User: The target is a DUF3102 domain-containing protein.

Target sequence: MKHVKENDLVHGEFINWVENSLNMDRTTASKFMKISKELSNDEPVQHLGFKALYQIATIPEDKREEKHKTSSGEMKNSYEMTTKEREDFKRHQRKLELEKSQLESQLEQAQRSESIAHKQLEKYISIHNIYRR

Starting minibinder: MSKEKIAIKKEIIKLEKKAVKLWKEAAEDYKENGLNGKEGKRKLKELQKTFEAIAIEVEKLKQ

Folding the sequences together gives this model.
Amino acid sequence: MKHVKENDLVHGEFINWVENSLNMDRTTASKFMKISKELSNDEPVQHLGFKALYQIATIPEDKREEKHKTSSGEMKNSYEMTTKEREDFKRHQRKLELEKSQLESQLEQAQRSESIAHKQLEKYISIHNIYRR
Amino acid sequence: MSKEKIAIKKEIIKLEKKAVKLWKEAAEDYKENGLNGKEGKRKLKELQKTFEAIAIEVEKLKQ
């Protein structure tokens, strides 16, 4: 069961109202809402249409202004990229996040195994120290 | 691409930006006044006209 915030339920009513009033599909309405929530009117968005704005809105806020090397070799932030460059960037970021999660899981397992082995060694030493007295 | 199609695409981008702004304003009015807010309803009507204008411009690109 997913937790649903009060604000999310309220925006759901607004989205439903707009869908019915404008005969708009839910996916398009959700994209407009995402852009509205994530981007201010003051964003440096010259000549950017709806698709580009949605792509940028789905990039984490802290990564939108960071410059990244594109396939052309240029260093660009998310606002400077083309549609394809943003798609490639998001795909790459997803792969990095998956690799990070896998590495974190592997580290956790190694630490747990080390802790178990250490406790077993301490128990053995304690037993032997008792008998050596 | 012809000068006419370039102008049409620029108009579509302008209209899309207007639609995003109107959506944001309508959503903000909804937060304060619910679905019955006078300004929110006005923004929604203007948003509908903006989408109709976009549809007209898109149709020009198919010709």

Every structure and outcome discussed here is computed, not measured. How does the first step, K17L in the binder, fare?

Advisor: Predicted affinity increases, and K17L becomes the running best. On the binder's first helix, K17 hydrogen-bonds to the backbone of target V45 and lies against H47 and L48. Leucine touches target Q46 instead, and binder K24 loses contact with target N41. This target loop may prefer an uncharged neighbour, though the contacts alone do not explain the gain.

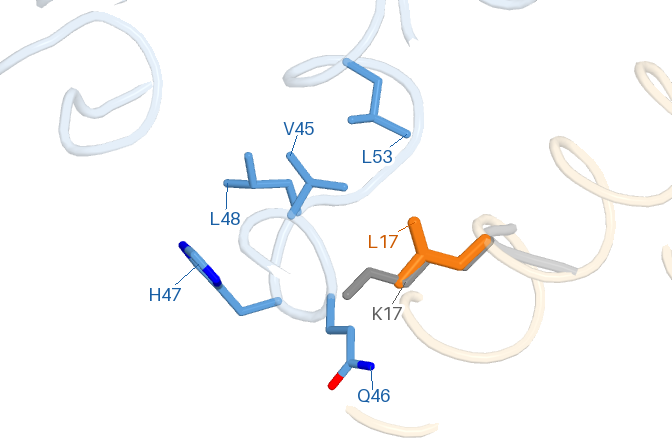
K17L is shown with the old side chain in gray, the new one in orange, and target V45, Q46, H47 and L48 in blue. The close-ups each come from a single predicted structure, whose polar contacts are dashed; the description keeps to bonds found in a majority of the models.

User: What about Q48K, on the second helix?

Advisor: Predicted affinity is essentially unchanged, so Q48 stays. Both side chains rest against target L22, which either can probably do with its hydrocarbon stem. Binder K41 loses contact with target W17 at no evident cost.

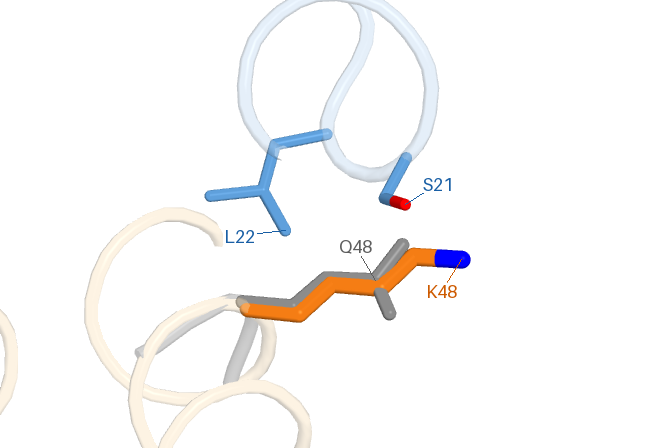
Q48K is shown beside target S21 and L22.

User: And A26E, on the first helix?

Advisor: It is far inferior by the score and is dropped. A26 sits against target F14, while the glutamate variant has no reliably predicted placement. A likely reason is the cost of burying a negative charge against an aromatic ring.

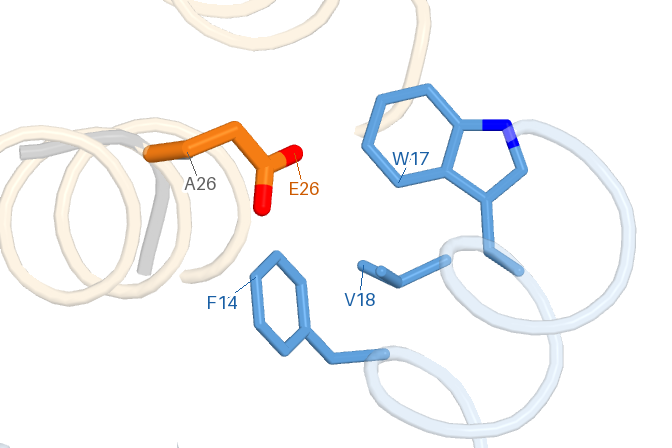
A26E is overlaid on the earlier design's pose, near target F14, W17 and V18.

User: What happens with A27Y and L35P together?

Advisor: The pair is superior by the score, and both join the running best. A27 touches only target F14, whereas tyrosine also reaches M33 and H11, hydrogen-bonding to the latter. In the binder's loop, proline keeps leucine's contact with target W17. Binder Y30 loses its hydrogen bond to target E13, and binder K41 parts from W17. Tyrosine's ring and hydroxyl plausibly suit this partly polar patch, and proline may stiffen the loop, but their contributions cannot be separated.

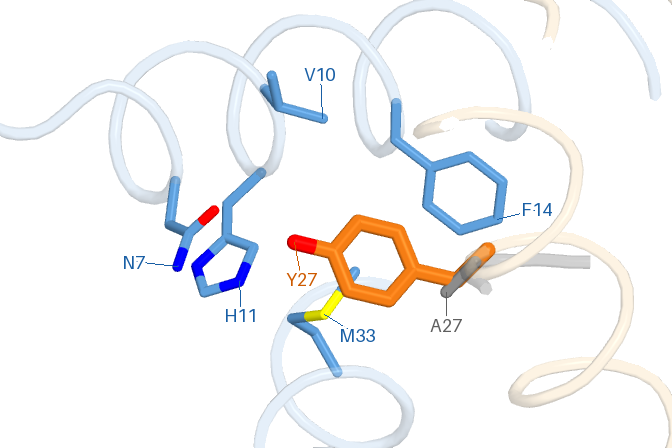
A27Y is shown with target H11, F14 and M33.

User: How do E16Y and Y30D fare?

Advisor: Predicted affinity decreases sharply, and neither is kept. In the running best, E16 touches target F50 and hydrogen-bonds to its backbone, while Y30 covers target V10, E13, F14 and W17. The variant cannot be placed with confidence. Trading a broad ring for an acid near E13 could be responsible, as could removing the E16 hydrogen bond.

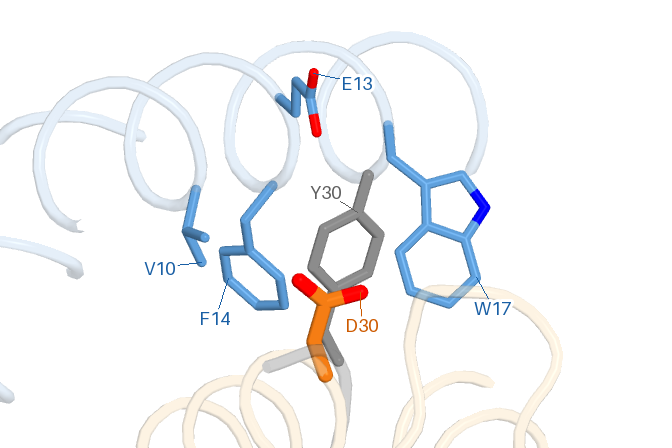
Y30D is shown with target V10, E13, F14 and W17.

User: The next step combines K31I and L44Y. What is the result?

Advisor: It is inferior by the score, so the running best stands. Position 31 only grazes target V10 with either residue. On the second helix, L44 nestles among target W17, V18, S21 and L22, whereas tyrosine meets F14 and W17. Binder A26 also loses target F14, and binder Y30 loses target E13. The larger ring may disturb its neighbours, although this step does not isolate it.

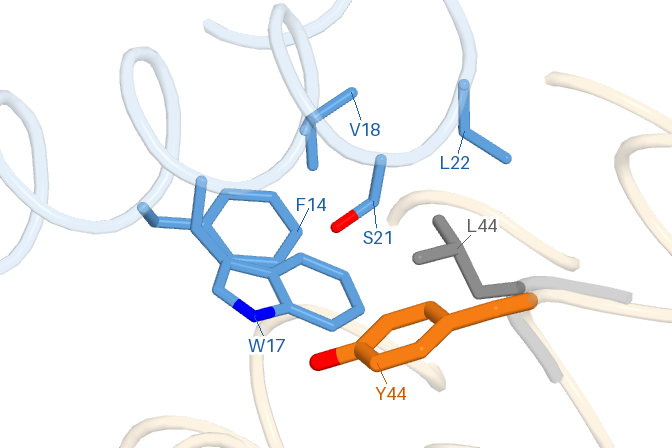
L44Y is shown among target F14, W17, V18, S21 and L22.

User: What does W23Q do?

Advisor: Predicted affinity decreases greatly, and W23 stays. From the first helix, tryptophan spans target F14, V18, M24, A29, F32 and M33. No dependable complex emerges with glutamine, which is presumably too small and polar for this hydrophobic pocket.

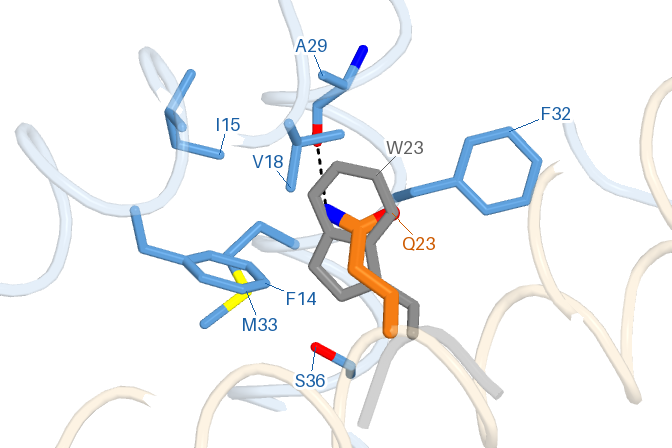
W23Q is shown with target F14, V18, A29, F32 and M33.

User: And F51L, on the second helix?

Advisor: This mutation is superior by the score and is carried forward. Phenylalanine touches target L22, M24 and F32, while leucine keeps only F32. The contacts do not account for the gain, though a smaller hydrophobic side chain may fit more comfortably.

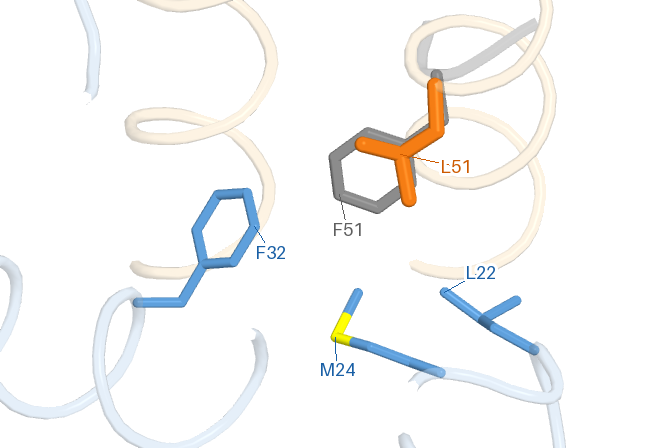
F51L is shown beside target L22, M24 and F32.

User: What about V20I with W23F?

Advisor: They are about level with the running best, which is retained. On the first helix, isoleucine keeps valine's contacts with target F32 and I35 and adds F50. Phenylalanine preserves tryptophan's contacts except target M24. Binder Q48 gains a hydrogen bond to the backbone of target N23, binder K24 loses its bond to target L39, and binder L44 parts from target V18. A smaller aromatic seems acceptable in the pocket, at least alongside V20I.

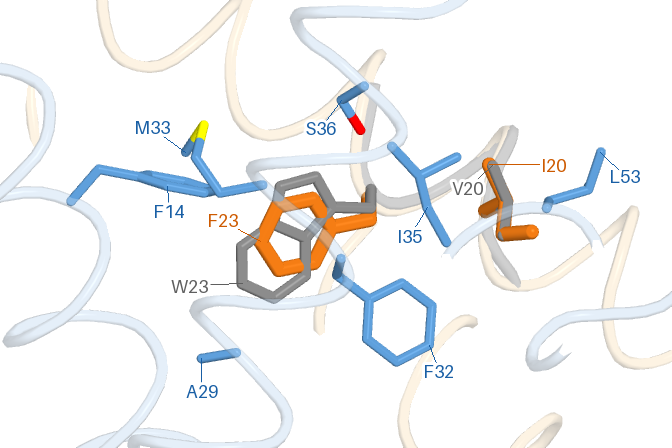
W23F and V20I are shown with target F14, A29, F32, M33 and I35.

User: And if W23F comes with E16Q?

Advisor: Predicted affinity decreases, and the pair is set aside. Glutamine maintains both the contact with target F50 and the backbone hydrogen bond. F23 again misses target M24, and binder L44 again loses target V18. Perhaps the charge of E16 matters, or V20I offsets a cost of W23F in the previous step. Neither mutation is tested alone.

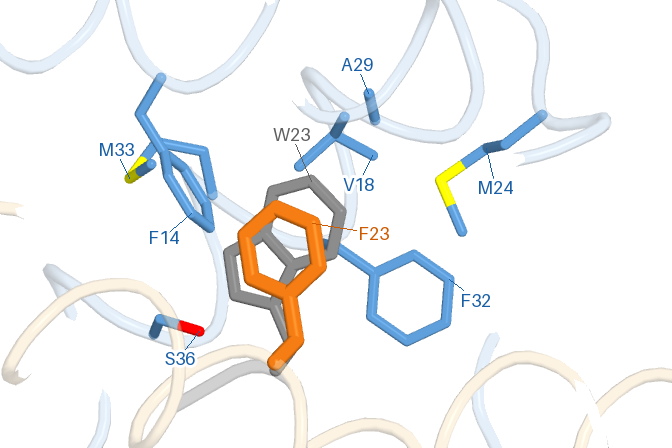
W23F is shown with target F14, V18, M24, F32 and M33.

User: How does Y30F compare?

Advisor: It is comparable by the score, and Y30 remains. Both rings lie across target V10, E13, F14 and W17, suggesting that the ring does the work and the hydroxyl adds little.

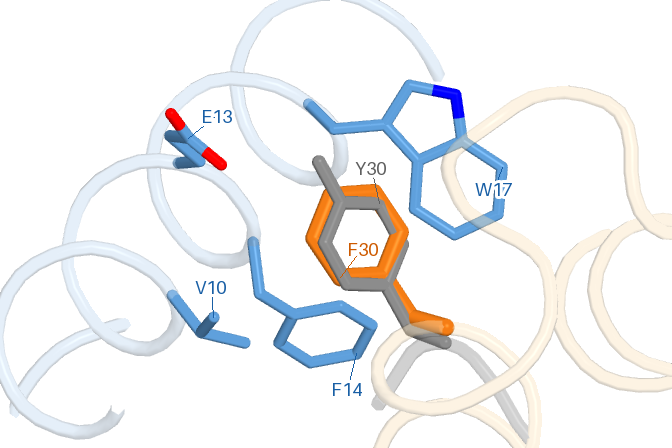
Y30F is shown against target V10, E13, F14 and W17.

User: What is the effect of A26I?

Advisor: Predicted affinity holds steady, so A26 stays. Isoleucine keeps target F14 and adds W17, while binder L44 picks up target S21. Since a larger hydrophobic residue fits, the trouble with A26E is more likely charge than size.

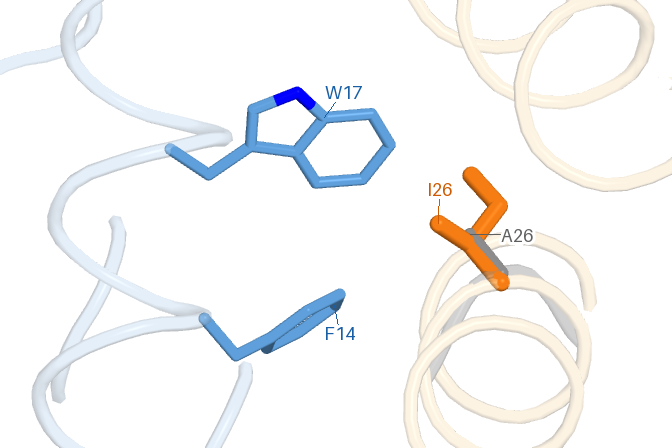
A26I is shown beside target F14 and W17.

User: And K24H, on the first helix?

Advisor: The two designs rank about equally, and the running best keeps K24. Lysine rests on target S36 and hydrogen-bonds to N41 and the backbone of L39. Histidine exchanges all this for a hydrogen bond to S36. This polar edge seems to accept different arrangements, perhaps because competing water makes such bonds worth little.

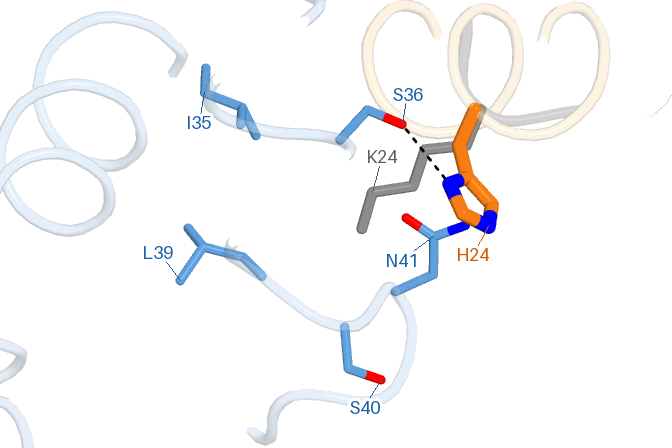
K24H is shown near target S36, L39 and N41.

User: What comes of pairing L44S with Q48W?

Advisor: Predicted affinity decreases steeply, and both are dropped. L44 touches target W17, V18 and L22, but serine reaches only W17. Tryptophan at 48 lies against target L22, as glutamine does. Lost hydrophobic packing at 44 is a plausible cause, though the added bulk at 48 may contribute.

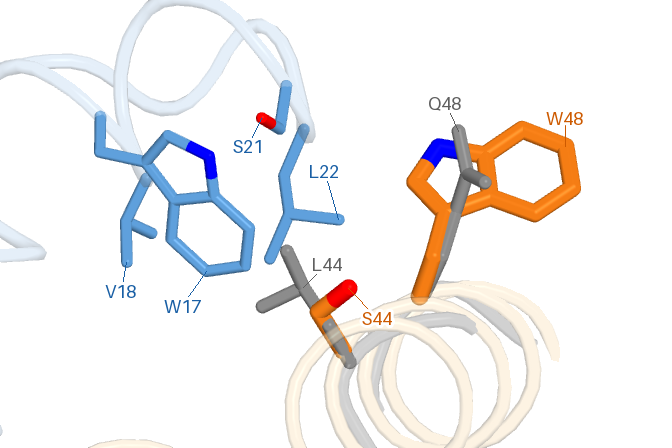
L44S and Q48W are shown with target W17, V18, S21 and L22.

User: What does L17W do in the binder?

Advisor: There is no appreciable change in predicted affinity, so L17 is retained. Leucine touches target Q46, while tryptophan also reaches V45 and L53, and binder I13 gains target L48. The site appears to have room for a large ring without rewarding it.

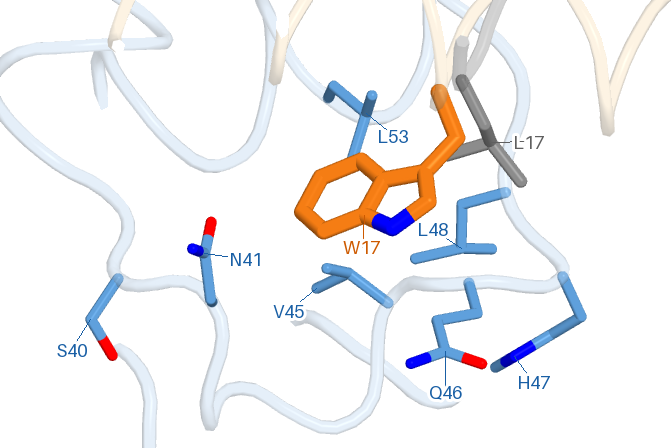
L17W is shown beside target V45, Q46, L48 and L53.

User: How about A19G together with L44F?

Advisor: By the score, this variant is far inferior, and neither mutation is kept. On the first helix, A19 rests against target F32, which glycine scarcely reaches. Phenylalanine at 44 retains target W17, V18 and L22 and adds F14, but binder A26 loses F14 and binder Y30 loses target E13. The same losses accompany L44Y, so a ring here may crowd its neighbours. Glycine may also weaken the helix, and either mutation could be responsible.

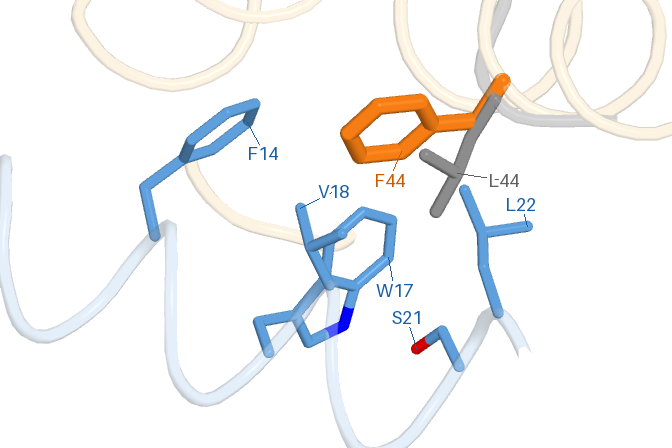
L44F is shown among target F14, W17, V18 and L22.

User: And L44D on its own?

Advisor: Predicted affinity decreases by a wide margin, so L44 stays. Aspartate still touches target W17 and L22 and gains a hydrogen bond to S21, but loses V18. That bond probably cannot repay the cost of putting a charge into a hydrophobic patch.

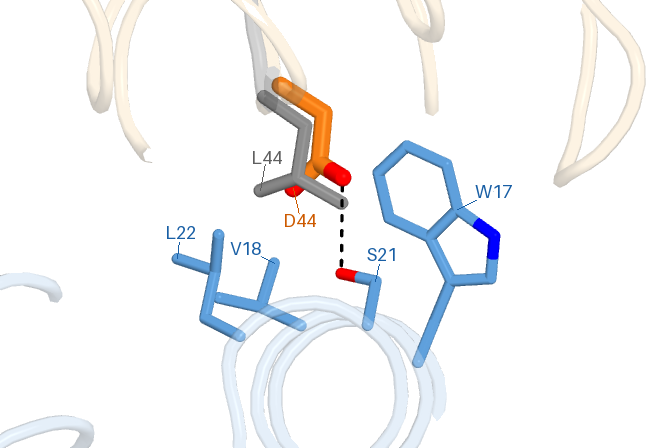
L44D is shown with target W17, V18, S21 and L22.

User: Which design ranks highest overall?

Advisor: The one carrying K17L, A27Y, L35P and F51L. It is far superior to the start by the score, and its interface is confidently predicted.

Final sequence: MSKEKIAIKKEIIKLELKAVKLWKEAYEDYKENGPNGKEGKRKLKELQKTLEAIAIEVEKLKQ

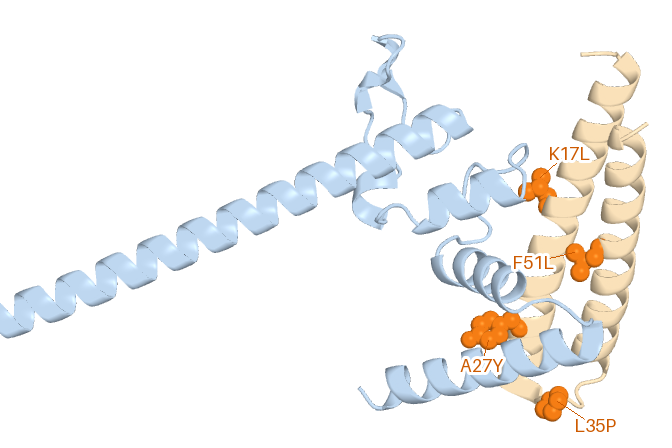
The final complex is shown with the target in pale blue, the binder in pale orange, and side chains that differ from the start as orange spheres.

User: What does this target want from a binder?

Advisor: The predictions favor a largely hydrophobic face covering target F14, W17, V18, L22, F32 and M33. On the binder, that means an aromatic at 23, with tryptophan the safest choice, tyrosine or phenylalanine at 30, and leucine at 44. Alanine and isoleucine both suit 26.

Around that core, they favor leucine over phenylalanine at 51, leucine or tryptophan over lysine at 17, and Y27 together with P35. Binder E16 and A19 seem worth keeping, though the evidence comes only from paired mutations. Positions 24 and 48 tolerate the polar alternatives tried.

The clearest things to avoid are acids at 26 or 44 and glutamine at 23. Paired mutations also argue, less directly, against aspartate at 30 and against serine or an aromatic ring at 44. Extra contacts alone do not guarantee higher predicted affinity.